# A nanobody against Streptococcus thermophilus phosphoglycerate mutase

The target was the 2,3-bisphosphoglycerate-dependent phosphoglycerate mutase of Streptococcus thermophilus, a glycolytic enzyme. The site comprised a helical patch and its neighbouring loops.

Target sequence: MVKLVFARHGESEWNKANLFTGWADVDLSEKGTQQAIDAGKLIKEAGIEFDKAYTSVLKRAIKTTNLALEASDQLWVPVEKSWRLNERHYGGLTGKNKAEAAEQFGDEQVHIWRRSYDVLPPKMDRDDEYSAHKDRRYASLDDSVIPDAENLKVTLERALPFWEDKIAPALKDGKNVFVGAHGNSIRALVKHIKKLSDDEIMDVEIPNFPPLVFEFDEKLNVVSEYYLGK

Starting nanobody: EVQLVESGGGLVQPGGSLTLSCAASGSISSFDIMAWYRQAPGKKRELVAGIDDDGSAYYMDSVKGRFTISRDNAKNSVYLQMNSLRAEDTAVYYCAAIGTVGGDLTLYWGQGTLVTVSS

Folding the sequences together gives this model.
Amino acid sequence: MVKLVFARHGESEWNKANLFTGWADVDLSEKGTQQAIDAGKLIKEAGIEFDKAYTSVLKRAIKTTNLALEASDQLWVPVEKSWRLNERHYGGLTGKNKAEAAEQFGDEQVHIWRRSYDVLPPKMDRDDEYSAHKDRRYASLDDSVIPDAENLKVTLERALPFWEDKIAPALKDGKNVFVGAHGNSIRALVKHIKKLSDDEIMDVEIPNFPPLVFEFDEKLNVVSEYYLGK
Amino acid sequence: EVQLVESGGGLVQPGGSLTLSCAASGSISSFDIMAWYRQAPGKKRELVAGIDDDGSAYYMDSVKGRFTISRDNAKNSVYLQMNSLRAEDTAVYYCAAIGTVGGDLTLYWGQGTLVTVSS
């Protein structure tokens, strides 16, 4: 039996300011830093020892991963970063205030953009200050791979090869795995792991704290699912 | 610069059908989202249905199963097929287009077309 632990990054400065974030490389707030430390304390209290960790290429997830590993006395555990674990790209909504968007487009429209499986938000201009097309961290990717917007379906499609090539094989090899990532990228993987329908995933929330644990048998069947600290 | 013109509204009996059309002055393939909203007397304008540029449609619960949205980028048009109409569907229906203009996320409105459902 092996454990997979998901931790969504702690609160970011743009979560605090109620802004759509996505691929904007925003830092943790003071509260978010403490949430990441507290996640590591829960990991230590649970006695969970990791063999491998994975995270995105966005600083809030990277920092949450390092803080949680440090607070659990496991900072030395190998960490692999991948763009495939980045948050869902919010397109033209990036940096927009969620309440102001609701006033402009209506609560129902904003809810659909935030929660639906297959509805795209408006595209980001490639000249936008937050456009990933000119960001050197993605320079090895073809421009056609770098999104201008994502829904949860597209997020899962780009994340799934990383699950199949890295995370799932590690679990099958008997390794305990930590994944520090984002609300929608974790929702996408949870949809895959639990075989949830497109409608069922709309109701799933991944909190900034506490971490979510899956236990698997040797055939990668889910044996249990729980949040740390109950 | 961008104009949206609705048509197809009118008087219909409960249980009847109407098709609303929205013609755009520019290519609707340049708008990421096309939507229909409606405003009943004394109420706020509310979303009815929307469709993104890859054809994924979504509906409010009050109309799901009765209304169908579609878009035809070649004809610069978006449509709302309304079936099994009810008195509470009486409203002015507005076509809306959403996209980025000059880096700003922008919403364009049509003038509206009146739908009255009455026996």
């Amino acid at each position: 039996m092996v454990k997979l632990v998901f931790a969504r990054h702690g609160e970011s400065e743009w979560n605090k300011a109620n802004l759509f974030t996505g691929w904007a490389d925003v830092d943790l707030s003071e509260k978010g830093t403490q949430q990441a430390i507290d996640a590591g304390k829960l990991i230590k209290e649970a006695g969970i020892e990791f063999d491998k960790a994975y995270t995105s290429v966005l600083k809030r997830a990277i920092k949450t991963t390092n803080l949680a590993l440090e607070a659990s006395d496991q900072l030395w555990v190998p960490v692999e970063k991948s763009w495939r674990l980045n948050e869902r790209h919010y397109g033209g909504l990036t940096g927009k205030n969620k309440a102001e968007a609701a006033e402009q487009f209506g609560d129902e429209q904003v809810h659909i953009w935030r929660r639906s499986y297959d509805v795209l938000p408006p595209k980001m201009d490639r000249d936008d200050e937050y456009s990933a097309h000119k960001d050197r961290r993605y320079a090895s990717l073809d421009d056609s791979v770098i999104p201008d917007a994502e829904n949860l379906k597209v997020t899962l499609e780009r994340a799934l090869p990383f699950w199949e090539d890295k995370i799932a094989p590690a679990l099958k090899d008997g390794k305990n795995v930590f994944v520090g990532a984002h609300g929608n990228s974790i929702r996408a993987l949870v949809k895959h792991i639990k075989k949830l329908s497109d409608d069922e995933i709309m109701d799933v929330e991944i909190p900034n704290f506490p971490p979510l644990v899956f236990e698997f048998d040797e055939k990668l069947n889910v044996v249990s699912e729980y949040y740390l600290g109950k | 610069e961008v104009q949206l013109v609705e048509s197809g509204g009118g008087l219909v009996q409960p249980g009847g059908s109407l098709t609303l059309s929205c013609a755009a002055s520019g290519s609707i393939s340049s708008f990421d989202i096309m939507a229909w909203y409606r405003q009943a007397p004394g109420k706020k304008r509310e979303l009815v249905a929307g469709i993104d540029d890859d054809g994924s449609a979504y509906y409010m619960d009050s109309v799901k199963g009765r209304f169908t949205i579609s878009r035809d980028n070649a004809k610069n048009s978006v449509y709302l097929q309304m079936n099994s109409l009810r008195a509470e569907d009486t409203a002015v229906y507005y076509c809306a287009a959403i996209g980025t203009v000059g880096g700003d996320l922008t919403l364009y409105w049509g003038q509206g077309t009146l739908v009255t459902v009455s026996s």

All structures and binding effects here were computed, not measured, and may be mistaken. Numbering is sequential along each chain, and residues belong to the nanobody unless labelled as the target's. Each variant was made from, and compared with, the incumbent, the best design up to that point.

## CDR3 and CDR2 across the site

Variant 1 carried T100A/G102R in CDR3. Thr100 had hydrogen-bonded to the backbone of target Lys123 and rested on target Asp125, which Gly102 grazed. The calculation had no preference. Ala100 lost the bond and Arg102 stayed peripheral, but a new salt bridge from Asp104 to target Lys96 may have compensated.

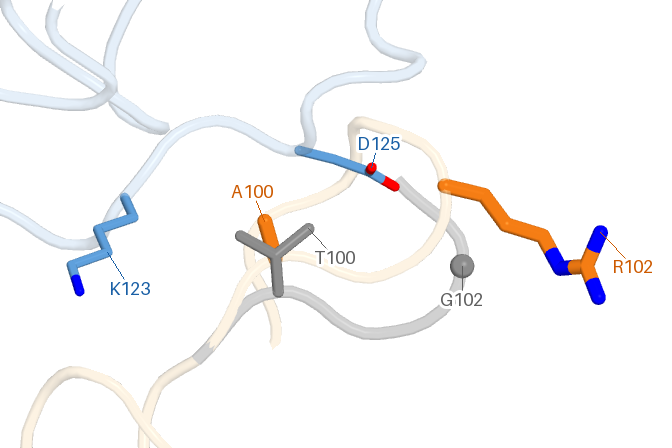
T100A/G102R beside target Lys123 and Asp125, with old side chains gray, new ones orange and target residues blue. Dashes in these pictures mark polar contacts in a single prediction; the text follows the consensus of the predictions, so the two can differ.

Variant 2 introduced D52L/Y58M/I98W. Asp52 had bonded to the backbone of target Leu120, Tyr58 had bonded to target Gln109 and lain against target Ile112 and Val119, and Ile98 had touched target Phe105 and Trp113. It was strongly disfavored by the calculation. No reliable pose emerged. Lost hydrogen bonds or crowding by tryptophan could have been responsible.

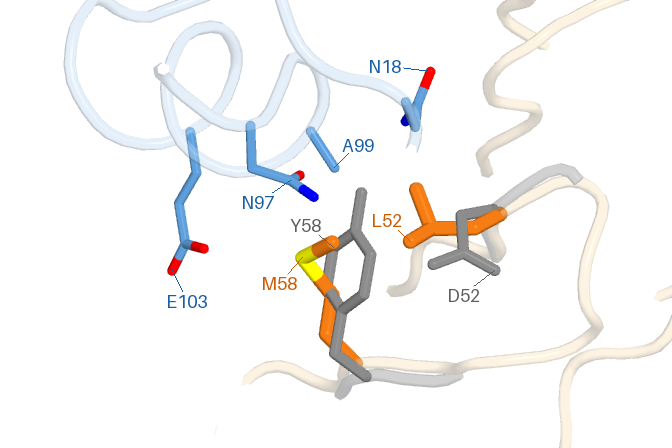
Y58M/D52L, with the old binder laid onto the new pose, near target Asn18, Asn97, Ala99 and Glu103.

Variant 3 was T100A/G102R/L107I, adding to the earlier pair a change at Leu107, which had leaned on target Phe105. The calculation favored it, and it became the incumbent. Ile107 reached both Gln104 and Phe105 of the target, although Asp52 and Ser56 lost their bonds to the target backbone. Comparison with variant 1 pointed to L107I, whose branching perhaps fitted the helix better in this background.

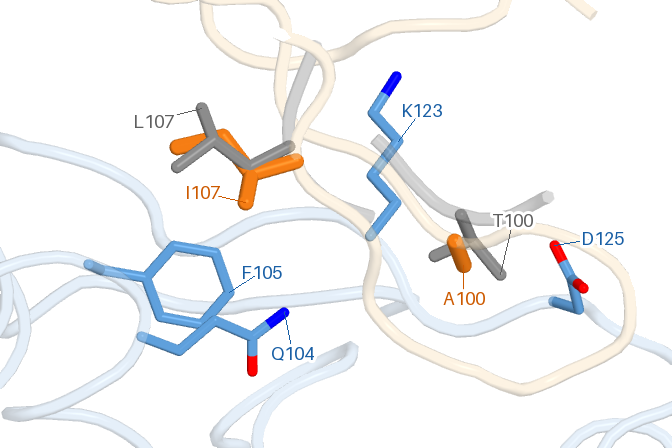
T100A/L107I with target Gln104, Phe105, Lys123 and Asp125.

## The CDR2 edge and the helical patch

Variant 4 tried D52T/V101L. Asp52 had only brushed target Leu120, and Val101 had no steady partner. The pair was neither favored nor disfavored. Both replacements remained as detached as before, which probably explained the tie.

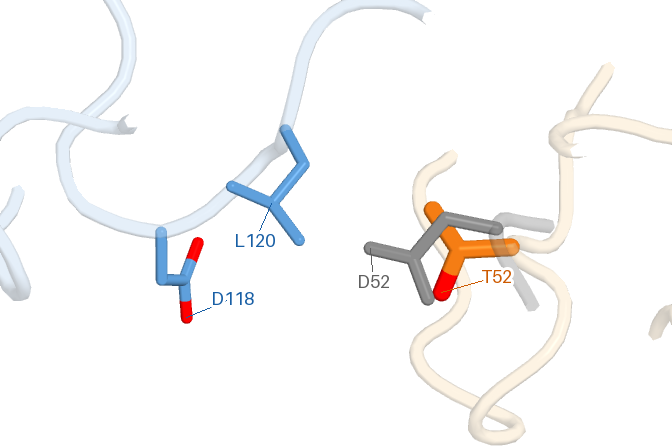
D52T near target Asp118 and Leu120.

Variant 5, D54G/S56T/D104K, changed three residues that lacked lasting target contacts. The calculation rated it level with the incumbent. Thr56 settled against target Asp118, a gain possibly offset as Met60 left target Glu108 and Leu105 lost its backbone bond to target Gln104.

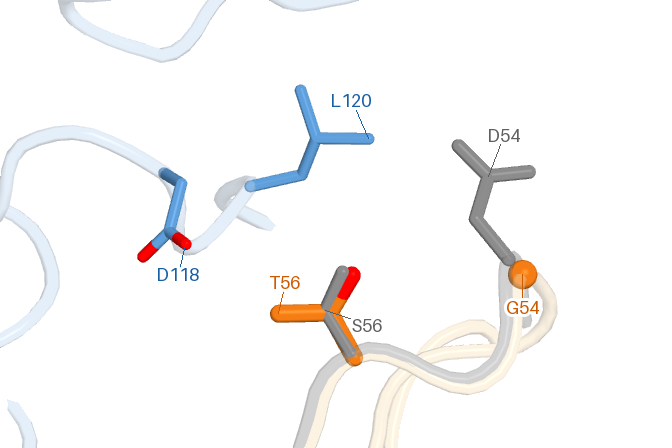
S56T/D54G near target Asp118 and Leu120.

Variant 6 combined D53Y/S56R/I107W. Asp53 had formed a salt bridge with target Lys123, Ser56 had been free, and Ile107 had touched target Gln104 and Phe105. The calculation disfavored it. Tyr53 met the lysine without pairing charges, and Trp107 kept only the phenylalanine. Arg56 bridged to target Asp118 but approached target Lys153. Repulsion, the lost bridge or tryptophan's bulk may have contributed.

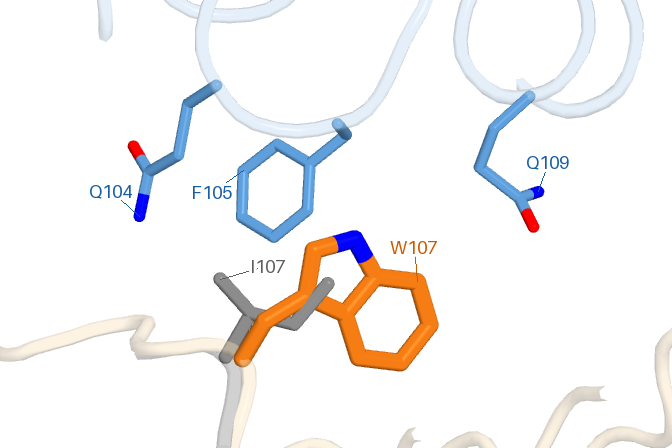
I107W with target Gln104, Phe105 and Gln109.

In variant 7, D53S/D54T/I107L replaced the same bridging Asp53 and helix-facing Ile107, plus the unengaged Asp54. The result was about even. Ser53 lost the bridge and Leu107 touched only target Phe105. However, Asp32 paired with target Lys123 and CDR2 regained its bonds to the target backbone, plausibly covering the losses.

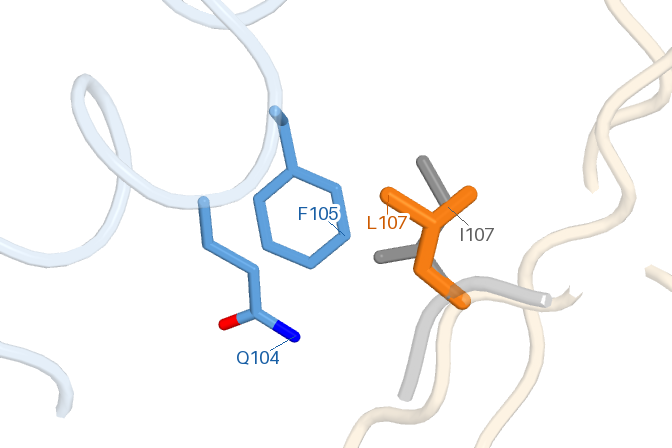
I107L beside target Gln104 and Phe105.

Variant 8 brought I98H/L105W/I107Y. All three original side chains had gathered around target Phe105, with Ile98 also on target Trp113 and Leu105 on target Leu93 and Pro122. The calculation heavily disfavored this set. The nanobody could not be placed with confidence, suggesting that rigid rings did not collectively fit where the aliphatic side chains had nestled.

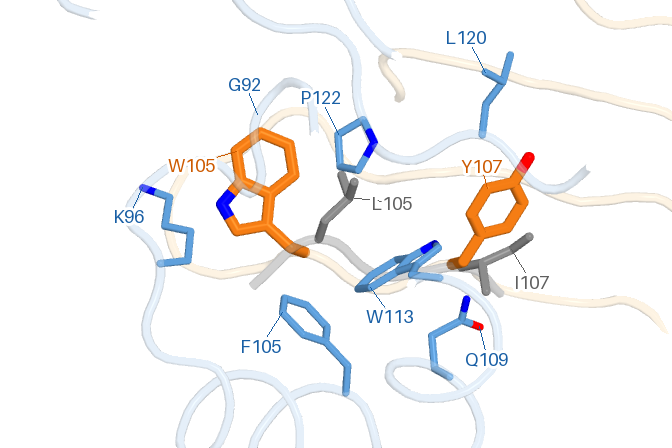
L105W/I107Y, with the old binder laid onto the new pose, among target Gly92, Lys96, Phe105, Gln109, Trp113, Leu120 and Pro122.

Variant 9 made D52T/S56T/D104K. Asp52 had skimmed target Leu120, while the other two had no stable contact. Slightly favored by the calculation, it became the incumbent. Thr56 lay against target Asp118, Thr52 grazed target Val119 and Leu120, and Lys104 stayed free. Threonine's added packing may have helped because, unlike in variant 5, nothing was lost elsewhere.

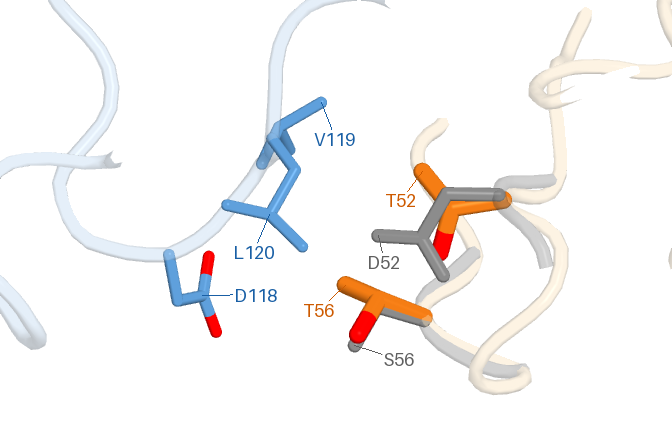
D52T/S56T with target Asp118, Val119 and Leu120.

## CDR3 and the flanking target loops

Variant 10 carried G99V/T106L. Gly99 had no steady partner, and Thr106 had lightly touched target Gln104 and Phe105. The calculation favored it by a small margin, making it the incumbent. Neither new side chain engaged the target firmly, but the backbones of Arg102 and Gly103 bonded to target Asp125 and Lys96 respectively, while Met60 left target Ile112. The mutations may have worked by shaping CDR3.

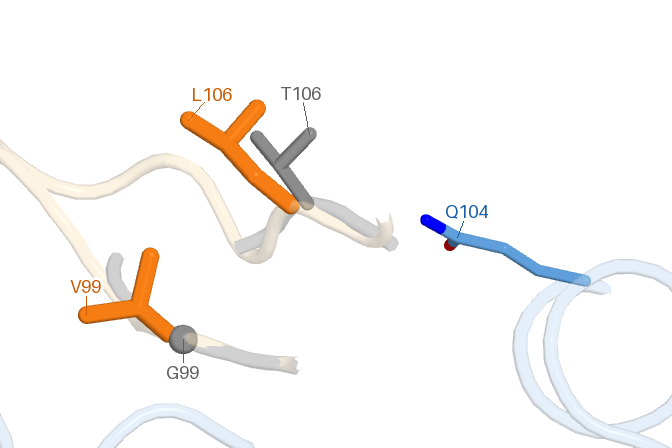
T106L/G99V with target Gln104.

Variant 11 was D54T/A100T/I107L. Asp54 and Ala100 had only grazed the target loops, whereas Ile107 had rested on target Gln104 and Phe105. No preference emerged. Leu107 kept both contacts, so isoleucine was apparently not essential. Thr100 bonded to the backbone of target Lys123, perhaps balancing the loss of Gly103's bond to target Lys96.

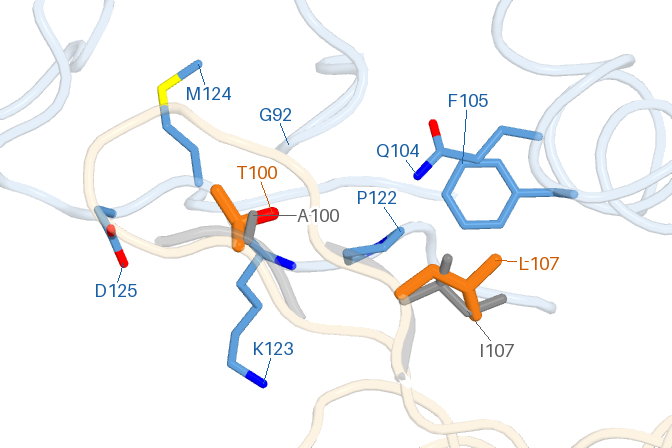
A100T/I107L with target Gly92, Gln104, Phe105 and Pro122 through Asp125.

Variant 12 tested S29T/D54G/R102G. Of these residues, only Arg102 had a firm contact, its backbone bond to target Asp125. The calculation was indifferent. Gly102 kept that bond, implying that the arginine side chain was dispensable.

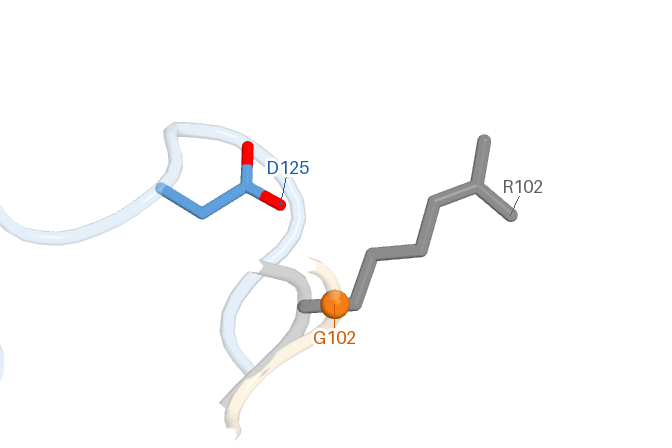
R102G beside target Asp125.

## The charged rim

Variant 13 introduced D53G/T56K/I107Q. Asp53 had paired with target Lys123, Thr56 had touched target Asp118, and Ile107 had met target Gln104 and Phe105. It tied with the incumbent. Lys56 formed a salt bridge with target Asp118, possibly making up for the loss of both bridges to target Lys123, from Asp53 and Asp32. Gln107 still lay on target Phe105.

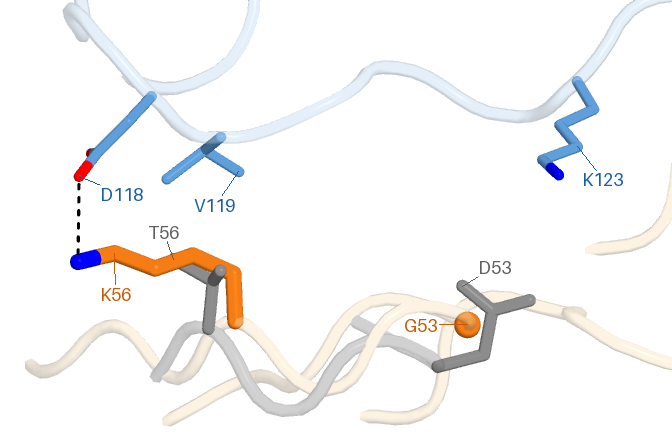
T56K/D53G with target Asp118, Val119 and Lys123.

Variant 14, V99A/K104R, altered two residues without steady target contacts. The calculation leaned neither way. Ala99 and Arg104 merely brushed target Pro122 and Lys96 respectively, so valine's bulk at position 99 seemed unnecessary.

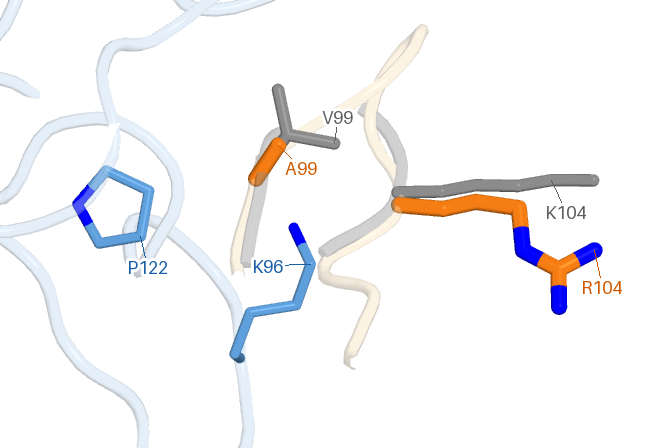
K104R/V99A near target Lys96 and Pro122.

Variant 15 combined D32N/R102Y/G103E. Asp32 had held target Lys123 by a salt bridge and a hydrogen bond, while the backbones of Arg102 and Gly103 had bonded to target Asp125 and Lys96. It was neither favored nor disfavored. Asn32 retained only target Pro122, but both CDR3 bonds survived. New packing by Tyr102 on target Asp127 and Glu103 on target Asp128 may have offset the lost pairing and Glu103's acidic surroundings.

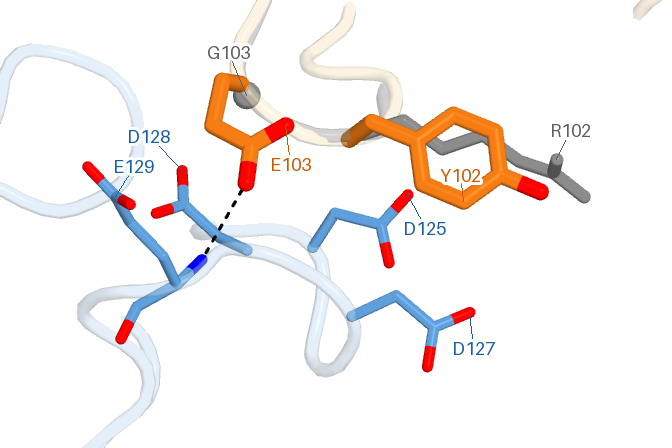
G103E/R102Y with target Asp125, Asp127, Asp128 and Glu129.

Variant 16 made S29T/S30N/V101R. Neither serine had a steady partner, and Val101 had grazed target Asp125. The calculation saw little difference. All three replacements remained marginal to the interface. Arg102 gained a salt bridge to target Asp127, perhaps cancelled by reduced packing of Tyr37 and Ile107 on the helical patch.

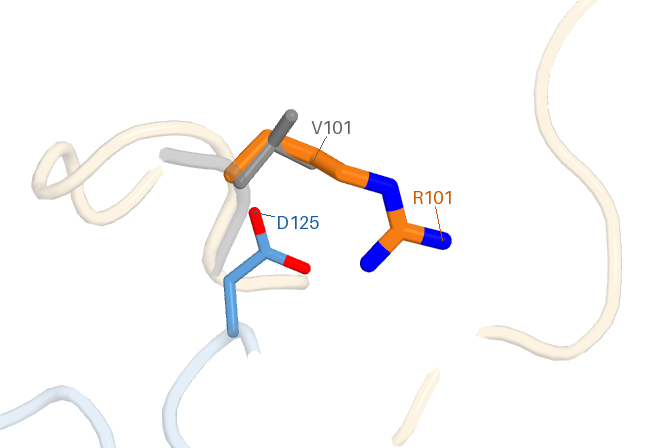
V101R near target Asp125.

## The interface as a whole

The best design was variant 10, which accumulated D52T/S56T/G99V/T100A/G102R/D104K/T106L/L107I. The calculation strongly favored it over the start, and its interface was predicted with confidence.

Final nanobody: EVQLVESGGGLVQPGGSLTLSCAASGSISSFDIMAWYRQAPGKKRELVAGITDDGTAYYMDSVKGRFTISRDNAKNSVYLQMNSLRAEDTAVYYCAAIVAVRGKLLIYWGQGTLVTVSS

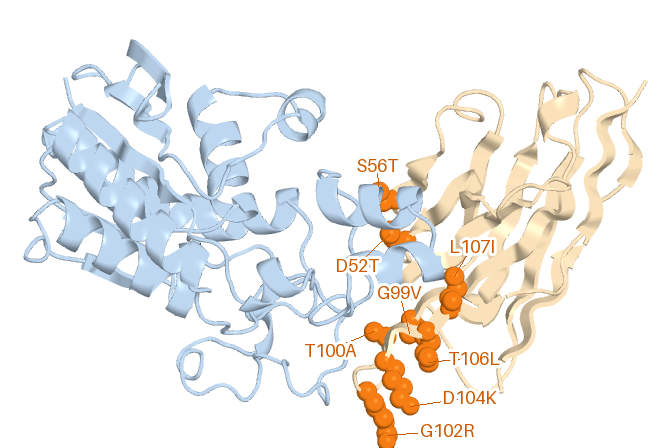
The final complex, with the target pale blue, the nanobody pale orange and side chains that differ from the start as orange spheres.

The predictions favored an aliphatic cluster of Ile98, Leu105 and isoleucine or leucine at 107 around target Phe105, though glutamine at 107 was tolerated in one combination. Tyr37 and Tyr58 supplied both packing and hydrogen bonds on the helical patch, supported by Leu47 and Met60. Along the target loops, the preferred design set acidic Asp32 and Asp53 against target Lys123, a compact Thr56 against target Asp118, and the CDR3 backbone against target Lys96 and Asp125.

Rim charges could often be traded without changing predicted binding, and new salt bridges brought no evident net gain. The combinations to avoid were those that put aromatic rings into the aliphatic cluster, one of which also removed Tyr58, although none of those mutations was tested alone.